# Side-chain changes in a minibinder against an agglutinin C-terminal domain-containing protein

The target was an agglutinin C-terminal domain-containing protein from a viral metagenome.

Target sequence: MMQTLITKVNRTIEIANSRQILAPPTFSMPKMKSLALYGLLHSSINPGIPVYLSDKDYDICPKSKMIAVLALDLTNKFTYAEDEYDCDDFAYRLMGQLSVPGWADIAFGVAWSPTHAFNVYCDGSILYYIEPQTDILLPFEKKESQYYPLRFLTM

Starting binder sequence: NEIKKAILFIIKILESGRDEPTKEEEKEFSKFKIEKNKKLFGFFIAFLNFNDPRLAKVAFKLLKSQGSSFPFFHF

This is the structural model for those sequences.
């Protein structure tokens, strides 16, 4: 059982470390304290699940700028293949692509539902989901779907 | 790859049947430079918790021993 987890960890690290270099943002971002981000998340998701916030301060990327960086389309150019990428790998790769200087501290991460792994992003007011295979970005809804309810969320 | 080493180290502690790190393990963990990519490390703690919550607890005990300021929330 632990050997299977070790194999998953090694593969996931390889996926998350596969990245293209993004230029740093040319705009400044306001900051949000993790406690405030937690309050927003708590009101936006189903209760009783773990939420990990990796930092105490987050950069708030405006929605228009988030859409612009997603339009670089780095992750969804890969053809889905069961022997190379499953649907979860796209979420991990997109997380890894934004884990570069200037972008790494934005309120962006990964969430899991019972059936899907995907990305999440907060603009300081609203929680959004991002479908990593298409880069579609829409407000997160507390409504049964492939994105809800959540089992786990990290930023 | 410091994040990979740190995550695998946490897994090995739980493999030993313990959820309380030894002082020697705390010292060894302090050598990993996880601060260079907090988001990636946090992601893997969440990933571990999804698979076995005891792994996240070991990670938190190690972080606490380092005086870490990482804000981790449970709900």
């Amino acid at each position: 059982m632990m050997q299977t987890l070790i194999t998953k960890v090694n593969r996931t690290i390889e996926i998350a470390n596969s990245r293209q270099i993004l230029a740093p943002p040319t705009f400044s971002m306001p900051k949000m304290k993790s406690l405030a981000l937690y309050g927003l998340l708590h009101s936006s998701i189903n209760p009783g699940i773990p939420v990990y916030l990796s930092d105490k301060d987050y950069d708030i990327c405006p929605k228009s700028k988030m859409i612009a960086v997603l339009a670089l389309d780095l992750t969804n150019k890969f053809t889905y293949a069961e022997d190379e990428y499953d649907c979860d790998d796209f979420a991990y790769r997109l997380m890894g692509q934004l884990s570069v200087p200037g972008w790494a501290d934005i309120a962006f991460g990964v969430a899991w539902s019972p059936t899907h792994a995907f990305n999440v992003y907060c603009d300081g007011s609203i929680l959004y989901y991002i479908e990593p295979q298409t880069d579609i970005l829409l407000p997160f809804e507390k409504k049964e779907s492939q994105y809800y309810p959540l089992r786990f969320l990290t930023m | 790859n410091e994040i990979k080493k740190a995550i695998l180290f946490i897994i090995k502690i739980l493999e030993s049947g313990r959820d309380e790190p030894t002082k020697e393990e705390e010292k060894e963990f302090s050598k990993f430079k996880i601060e260079k990519n907090k988001k990636l490390f946090g992601f893997f703690i969440a990933f571990l918790n999804f698979n076995d919550p005891r792994l996240a607890k070991v990670a938190f005990k190690l972080l606490k021993s380092q005086g870490s300021s990482f804000p981790f929330f449970h709900f």

All structures and binding outcomes described here were predicted by computer, not measured.

## 1. Ala46Tyr

Changing binder alanine 46 to tyrosine lowered computed binding relative to the starting design, which remained the baseline. Ala46, in the third helix, had rested against target Tyr52 and Thr154. The mutant could not be placed reliably on the target, perhaps because a ring did not fit where a methyl group had sat.

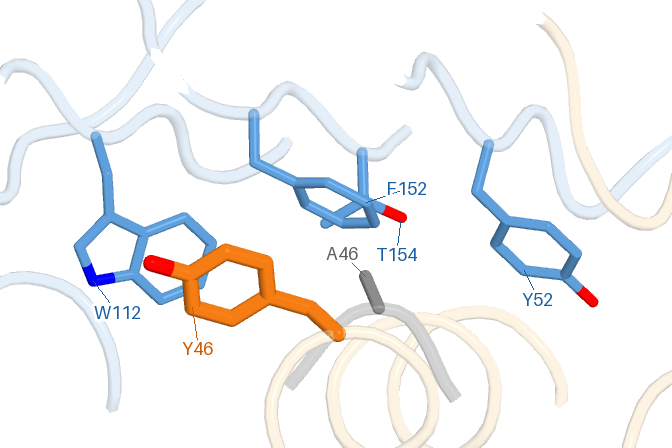
Binder Ala46Tyr near target Tyr52, Trp112, Phe152 and Thr154, with the old side chain gray, the new one orange and target residues blue. Throughout, dashed lines are the polar contacts of just the one model drawn; some don't hold up in repeat predictions, and the text doesn't count them.

## 2. Phe43Ile and Ala56Val

Computed binding fell sharply when phenylalanine 43 was changed to isoleucine and alanine 56 to valine. Phe43, in helix 3, had nestled among target Thr12, Tyr92, Met95, Val110, Trp112 and Thr154, whereas Ala56, in helix 4, had no consistent target contact. The mutant's placement was uncertain. Losing the ring from this largely hydrophobic pocket was the likelier cause, although neither change was tested alone.

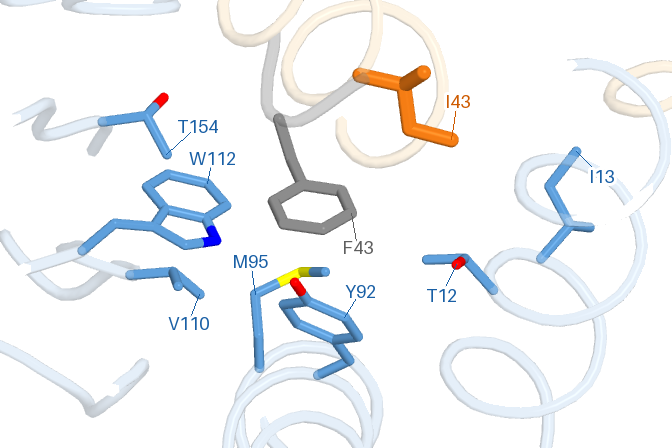
Phe43Ile, laid onto the earlier design's pose, among target Thr12, Tyr92, Met95, Val110 and Trp112.

## 3. Phe75Tyr

Changing the binder's last residue, phenylalanine 75, to tyrosine left computed binding essentially level. Phe75 had only grazed target Gly48, Ile49 and Pro50. Tyr75 lay against target Tyr38 and formed a main-chain hydrogen bond with target Ile49. Contacts at a potentially mobile chain end may have been worth little, and the change was not kept.

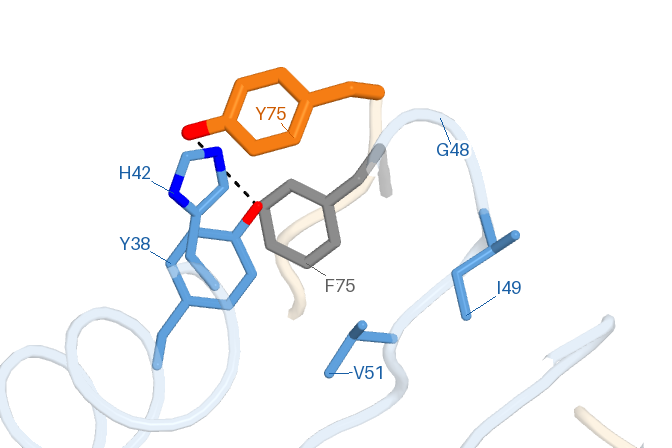
Phe75Tyr near target Tyr38, His42, Gly48 and Ile49.

## 4. Phe50Tyr

Phenylalanine 50 to tyrosine made no appreciable difference to computed binding and was not adopted. Both rings at this helix 3 position leaned on target Arg151 and Phe152, and the added hydroxyl found no hydrogen-bond partner on the target.

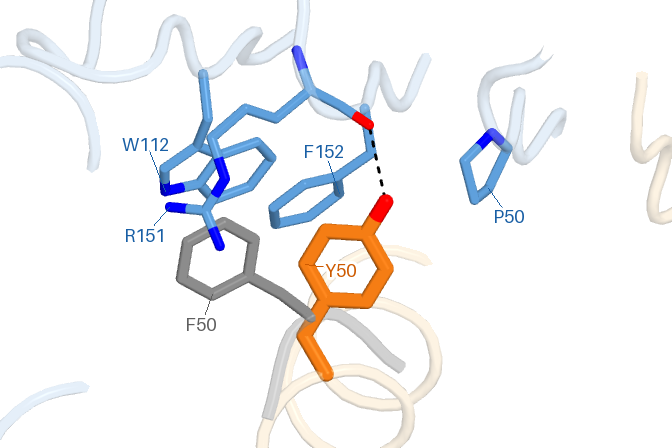
Phe50Tyr near target Trp112, Arg151 and Phe152.

## 5. Ala46Leu

With alanine 46 changed to leucine, computed binding went down. The snug contact with target Tyr52 and Thr154 gave way to a complex with no dependable arrangement. Leucine is nonpolar like alanine, so this result and the tyrosine mutant together pointed to a limit on size.

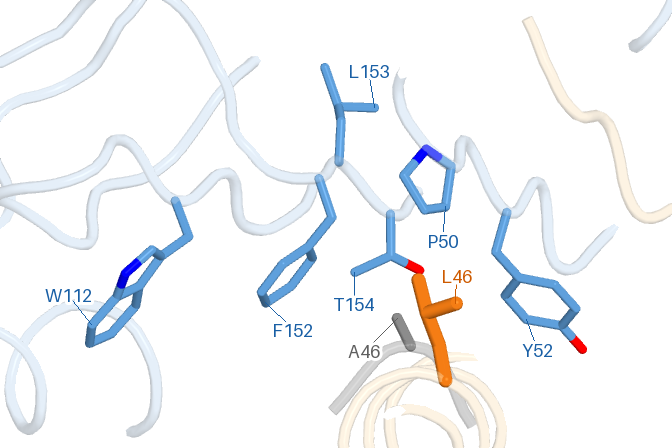
Ala46Leu near target Tyr52, Trp112, Phe152 and Thr154.

## 6. Pro71Ile

Computed binding held steady after a change of proline 71 to isoleucine. Pro71, in the binder's strand, had touched target Ser54, Asp55 and Lys56. Ile71 instead made a main-chain hydrogen bond with target Leu53, plausibly using the amide hydrogen that proline lacks. The bond brought no net benefit in this mutant, and the baseline stood.

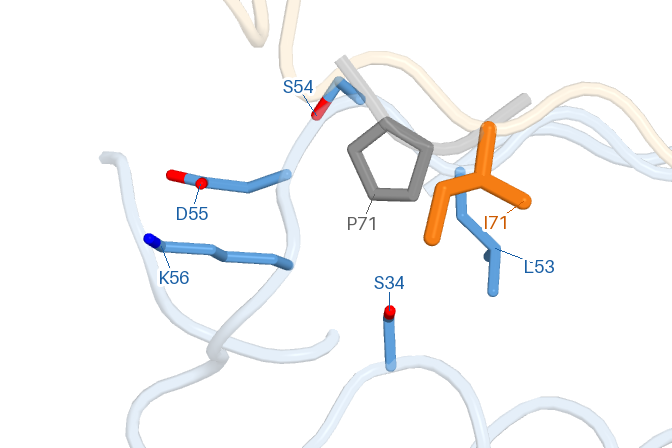
Pro71Ile near target Leu53, Ser54, Asp55 and Lys56.

## 7. Asn49Tyr and Pro71Ser

Changing asparagine 49 to tyrosine and proline 71 to serine raised computed binding, and this mutant became the baseline. In helix 3, Asn49 had contacted target Tyr52 and Phe152; Tyr49 met target Pro50 and Phe152, both natural partners for an aromatic ring. Ser71 traded the proline's contacts for a main-chain hydrogen bond with target Leu53. Elsewhere, binder Lys39 gained a hydrogen bond to the backbone of target Ala104.

Ile71 had made the same bond to Leu53 without benefit, hinting at a role for Tyr49, but the two changes were not separated.

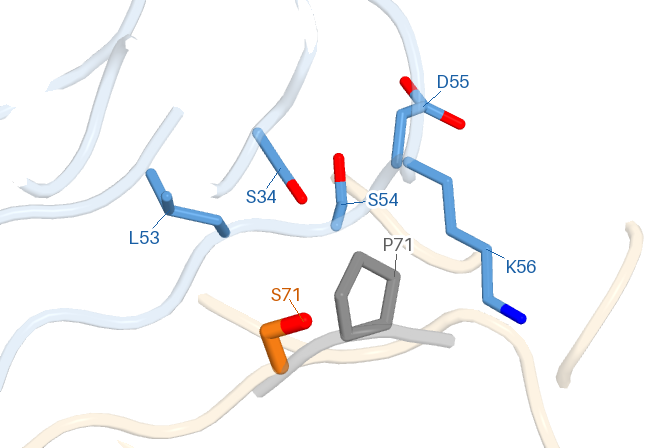
Pro71Ser near target Leu53, Ser54, Asp55 and Lys56.

## 8. Leu40Val

Leucine 40 to valine sent computed binding up by a large margin and was carried forward. In the baseline, Leu40 of helix 3 only brushed target Ala16 and Asn17, whereas Val40 sat firmly against target Ile13 and Ala16. Binder helix 1 also gained contacts, Ile3 with target Val9 and Asn10 and Lys4 with target Ile6, while binder Phe44 left target Thr12 and Ile13. The shorter side chain may have let the binder settle more favorably against this target helix.

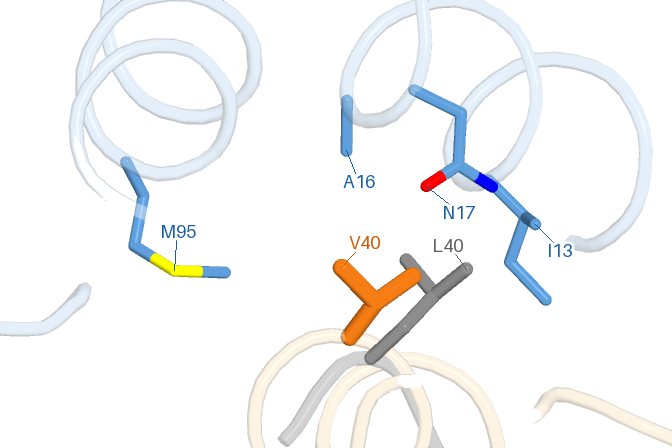
Leu40Val near target Ile13, Ala16, Asn17 and Met95.

## 9. Phe41Ile

Computed binding went up when phenylalanine 41 was changed to isoleucine, making this mutant the baseline. Either side chain at this helix 3 position merely skimmed target Tyr52, so direct contact did not explain the gain. Binder Ile3 now reached target Ile13, possibly reflecting an adjustment within the binder.

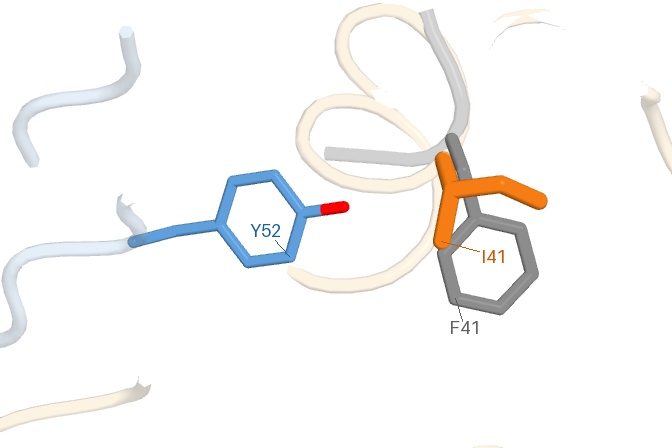
Phe41Ile beside target Tyr52.

## 10. Phe43Tyr and Tyr49Glu

The combination of phenylalanine 43 to tyrosine and tyrosine 49 to glutamate brought computed binding far down. Phe43 had been enclosed by target Thr12, Ala16, Tyr92, Met95, Val110 and Trp112, and Tyr49 had covered target Pro50 and Phe152. No trustworthy arrangement emerged for the mutant. Burying a hydroxyl and placing a charge against nonpolar rings could each have been costly, and their effects could not be told apart.

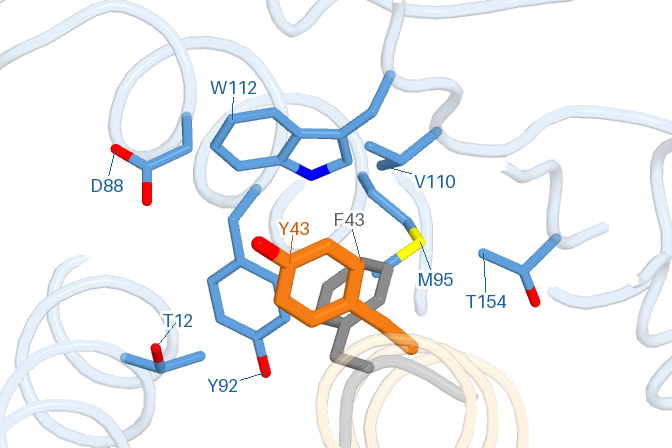
Phe43Tyr among target Thr12, Tyr92, Met95, Val110 and Trp112.

## 11. Ala46Glu

Changing alanine 46 to glutamate caused a steep drop in computed binding. In the current baseline Ala46 faced target Trp112 and Phe152, but the mutant's position on the target was poorly defined. Like tyrosine and leucine, glutamate was probably too large, and shielding its charge from water may have added a further penalty.

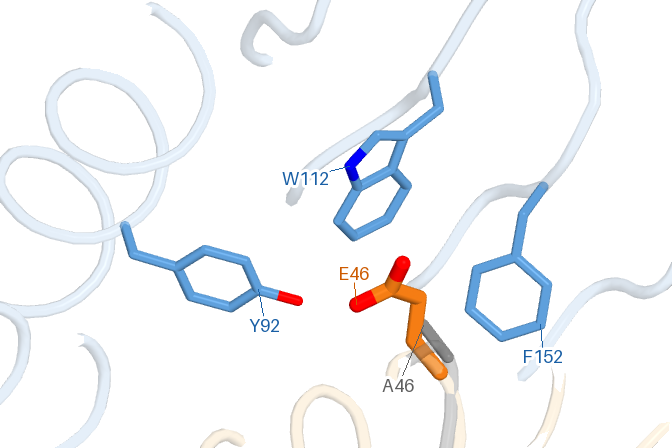
Ala46Glu near target Tyr92, Trp112 and Phe152.

## 12. Tyr49Phe

Computed binding declined on changing tyrosine 49 to phenylalanine. The ring still lay against target Pro50 and Phe152, although binder Lys38 lost a backbone hydrogen bond to target Tyr52. The hydroxyl evidently mattered in the model, but it had no identified partner on the target, so its role remained unclear.

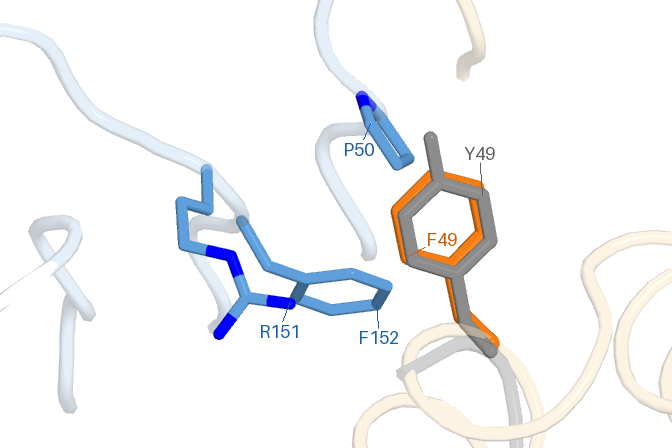
Tyr49Phe near target Pro50, Arg151 and Phe152.

## 13. Phe47Trp and Asn51Arg

Phenylalanine 47 to tryptophan, together with asparagine 51 to arginine, left computed binding about where it was. Trp47, in helix 3, kept the contacts with target Lys8, Val9 and Thr12 and hydrogen-bonded to Thr12, but lost target Tyr92. Arg51 retained target Leu5 and extended to target Met1. Gains and losses may have cancelled, and neither change was kept.

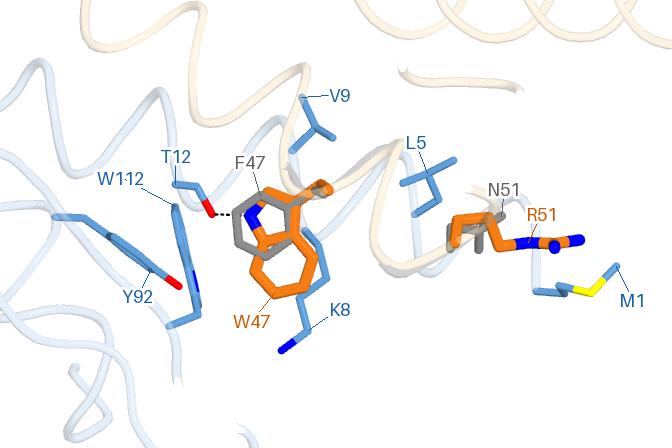
Phe47Trp and Asn51Arg near target Met1, Leu5, Lys8, Val9, Thr12 and Tyr92.

## 14. Glu35Thr

A change of glutamate 35 to threonine had no clear effect on computed binding and was set aside. Glu35, in the loop before helix 3, had hydrogen-bonded to target Asn17, while the shorter Thr35 scarcely reached target Ile13 and Asn17. That bond appeared dispensable, perhaps because water could substitute for it.

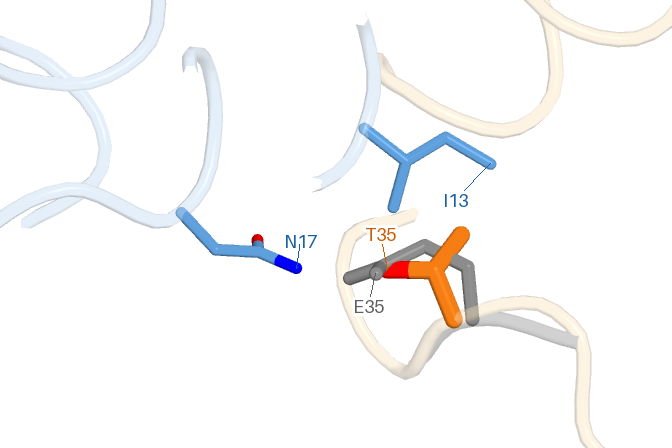
Glu35Thr near target Ile13 and Asn17.

## 15. Ile3Ala

Computed binding was largely unmoved by changing isoleucine 3 to alanine, and the baseline was retained. Ile3, in helix 1, had lain across target Val9, Asn10 and Ile13, which Ala3 hardly contacted. Either that packing contributed little or new contacts at the binder's tail, including His74 with target Pro50, offset its loss.

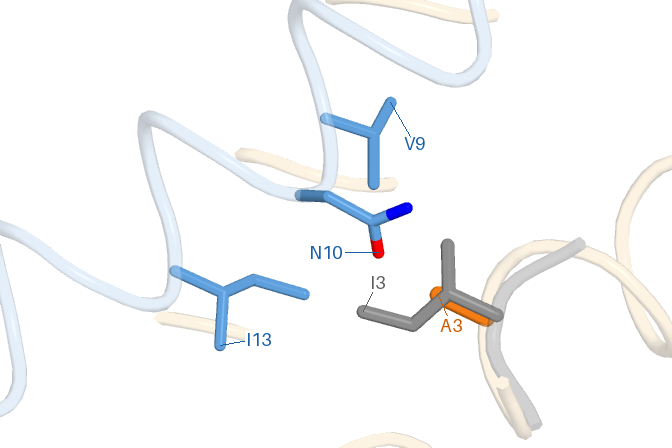
Ile3Ala near target Val9, Asn10 and Ile13.

## 16. Lys39Leu

Changing lysine 39 to leucine drove computed binding down markedly. Lys39, in helix 3, had run alongside target Met95 and Met155 and hydrogen-bonded to the backbone of target Ala104, Ile106 and Phe108. Leu39 touched target Ala16, Met95 and Ser99 but had no amino group to donate such bonds. Hydrophobic contact alone apparently could not replace them.

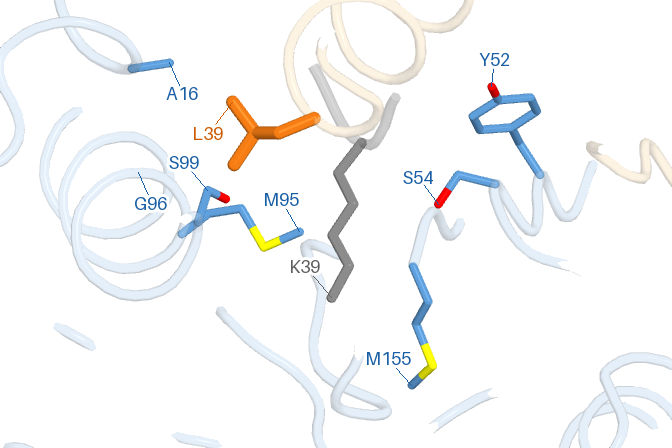
Lys39Leu near target Ala16, Met95, Ser99 and Met155.

## 17. Phe72Trp

With phenylalanine 72 changed to tryptophan, computed binding stayed much the same. Phe72, in the binder's strand, had contacted target Pro50, Tyr52 and Phe152, and Trp72 kept only Pro50. The site seemed to tolerate a larger ring without rewarding it, and phenylalanine remained.

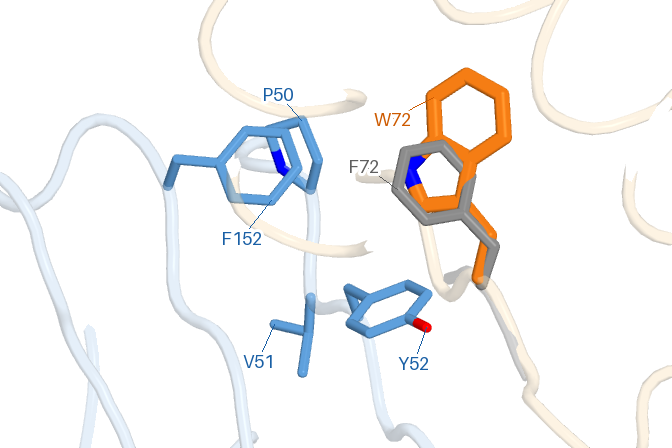
Phe72Trp near target Pro50, Tyr52 and Phe152.

## 18. Lys39Glu

Computed binding dropped heavily when lysine 39 was changed to glutamate. Glu39 touched target Ala16 and Met95, formed a salt bridge with target Arg19 and hydrogen-bonded to target Ser99. However, a carboxylate cannot donate hydrogen bonds to backbone carbonyls, and the links to target Ala104, Ile106 and Phe108 disappeared. That loss, shared with the leucine mutant, was the most likely cause.

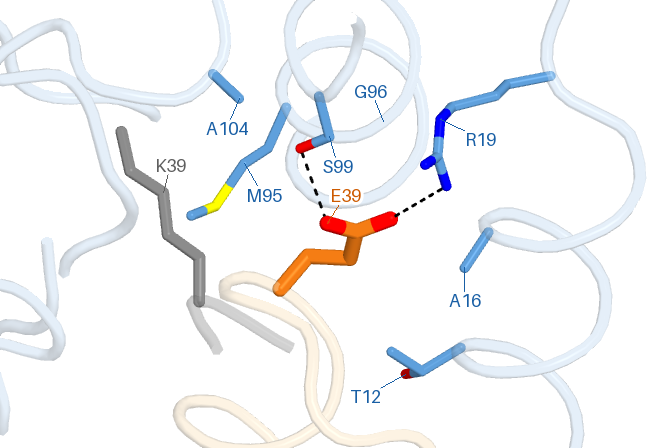
Lys39Glu near target Ala16, Arg19, Met95 and Ser99.

## 19. Ile3Met and Glu35Lys

Changing isoleucine 3 to methionine and glutamate 35 to lysine produced a large fall in computed binding. Met3 kept target Val9 and Ile13 but not Asn10, and Lys35 gave up the bond to target Asn17 without finding a stable partner. Similar losses had been tolerated with Ala3 and Thr35, so they were an insufficient explanation. Binder Val40 also parted from target Ala16, and binder Asn37 from target Ser99, suggesting a wider disturbance that could not be assigned to either change.

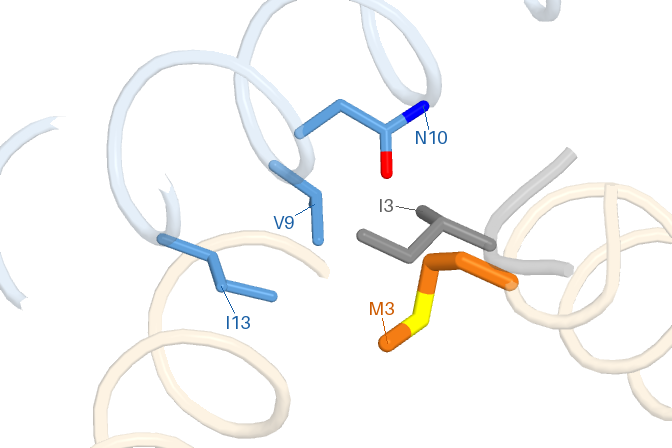
Ile3Met near target Val9, Asn10 and Ile13.

## The best design and the target's preferences

The best design was mutant 9, which carried Val40, Ile41, Tyr49 and Ser71. Its computed binding was far above that of the starting design, and its interface was predicted with confidence.

Final binder sequence: NEIKKAILFIIKILESGRDEPTKEEEKEFSKFKIEKNKKVIGFFIAFLYFNDPRLAKVAFKLLKSQGSSFSFFHF

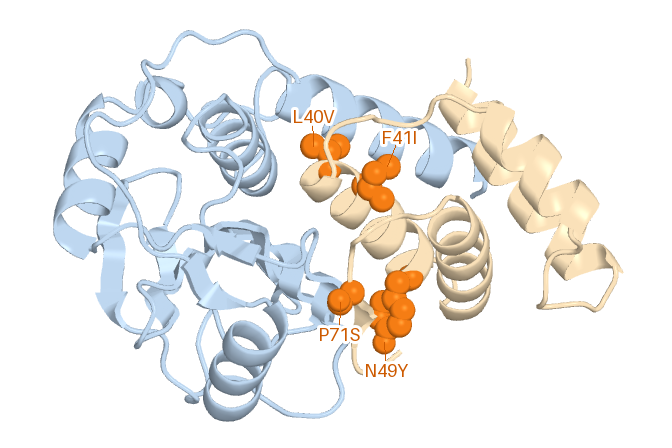
The final complex, with the target pale blue, the binder pale orange and side chains that differ from the start as orange spheres.

The predictions favored an interface carried by binder helix 3. Position 39 called for lysine, with a long chain beside target Met95 and an amino group bonding to the backbone of target Ala104, Ile106 and Phe108. Position 40 favored compact valine against target Ile13 and Ala16, and position 46 favored tiny alanine against target Trp112 and Phe152. Tyrosine was preferred over phenylalanine at position 49, beside target Pro50 and Phe152, and isoleucine over phenylalanine at position 41, both for unclear reasons. Phenylalanine appeared best at position 43, in the pocket lined by target Tyr92, Met95, Val110 and Trp112, although its replacements were only tested alongside other changes.

Around this core, binder Ser71 and Phe73 paired through their main chains with target Leu53 and Val51, and aromatic alternatives were tolerated at binder positions 47, 50, 72 and 75. The predictions argued against enlarging Ala46, replacing Lys39 with a nonpolar or acidic residue and, less certainly, altering Phe43 or combining Met3 with Lys35. Extra contacts at the periphery did not by themselves raise computed binding.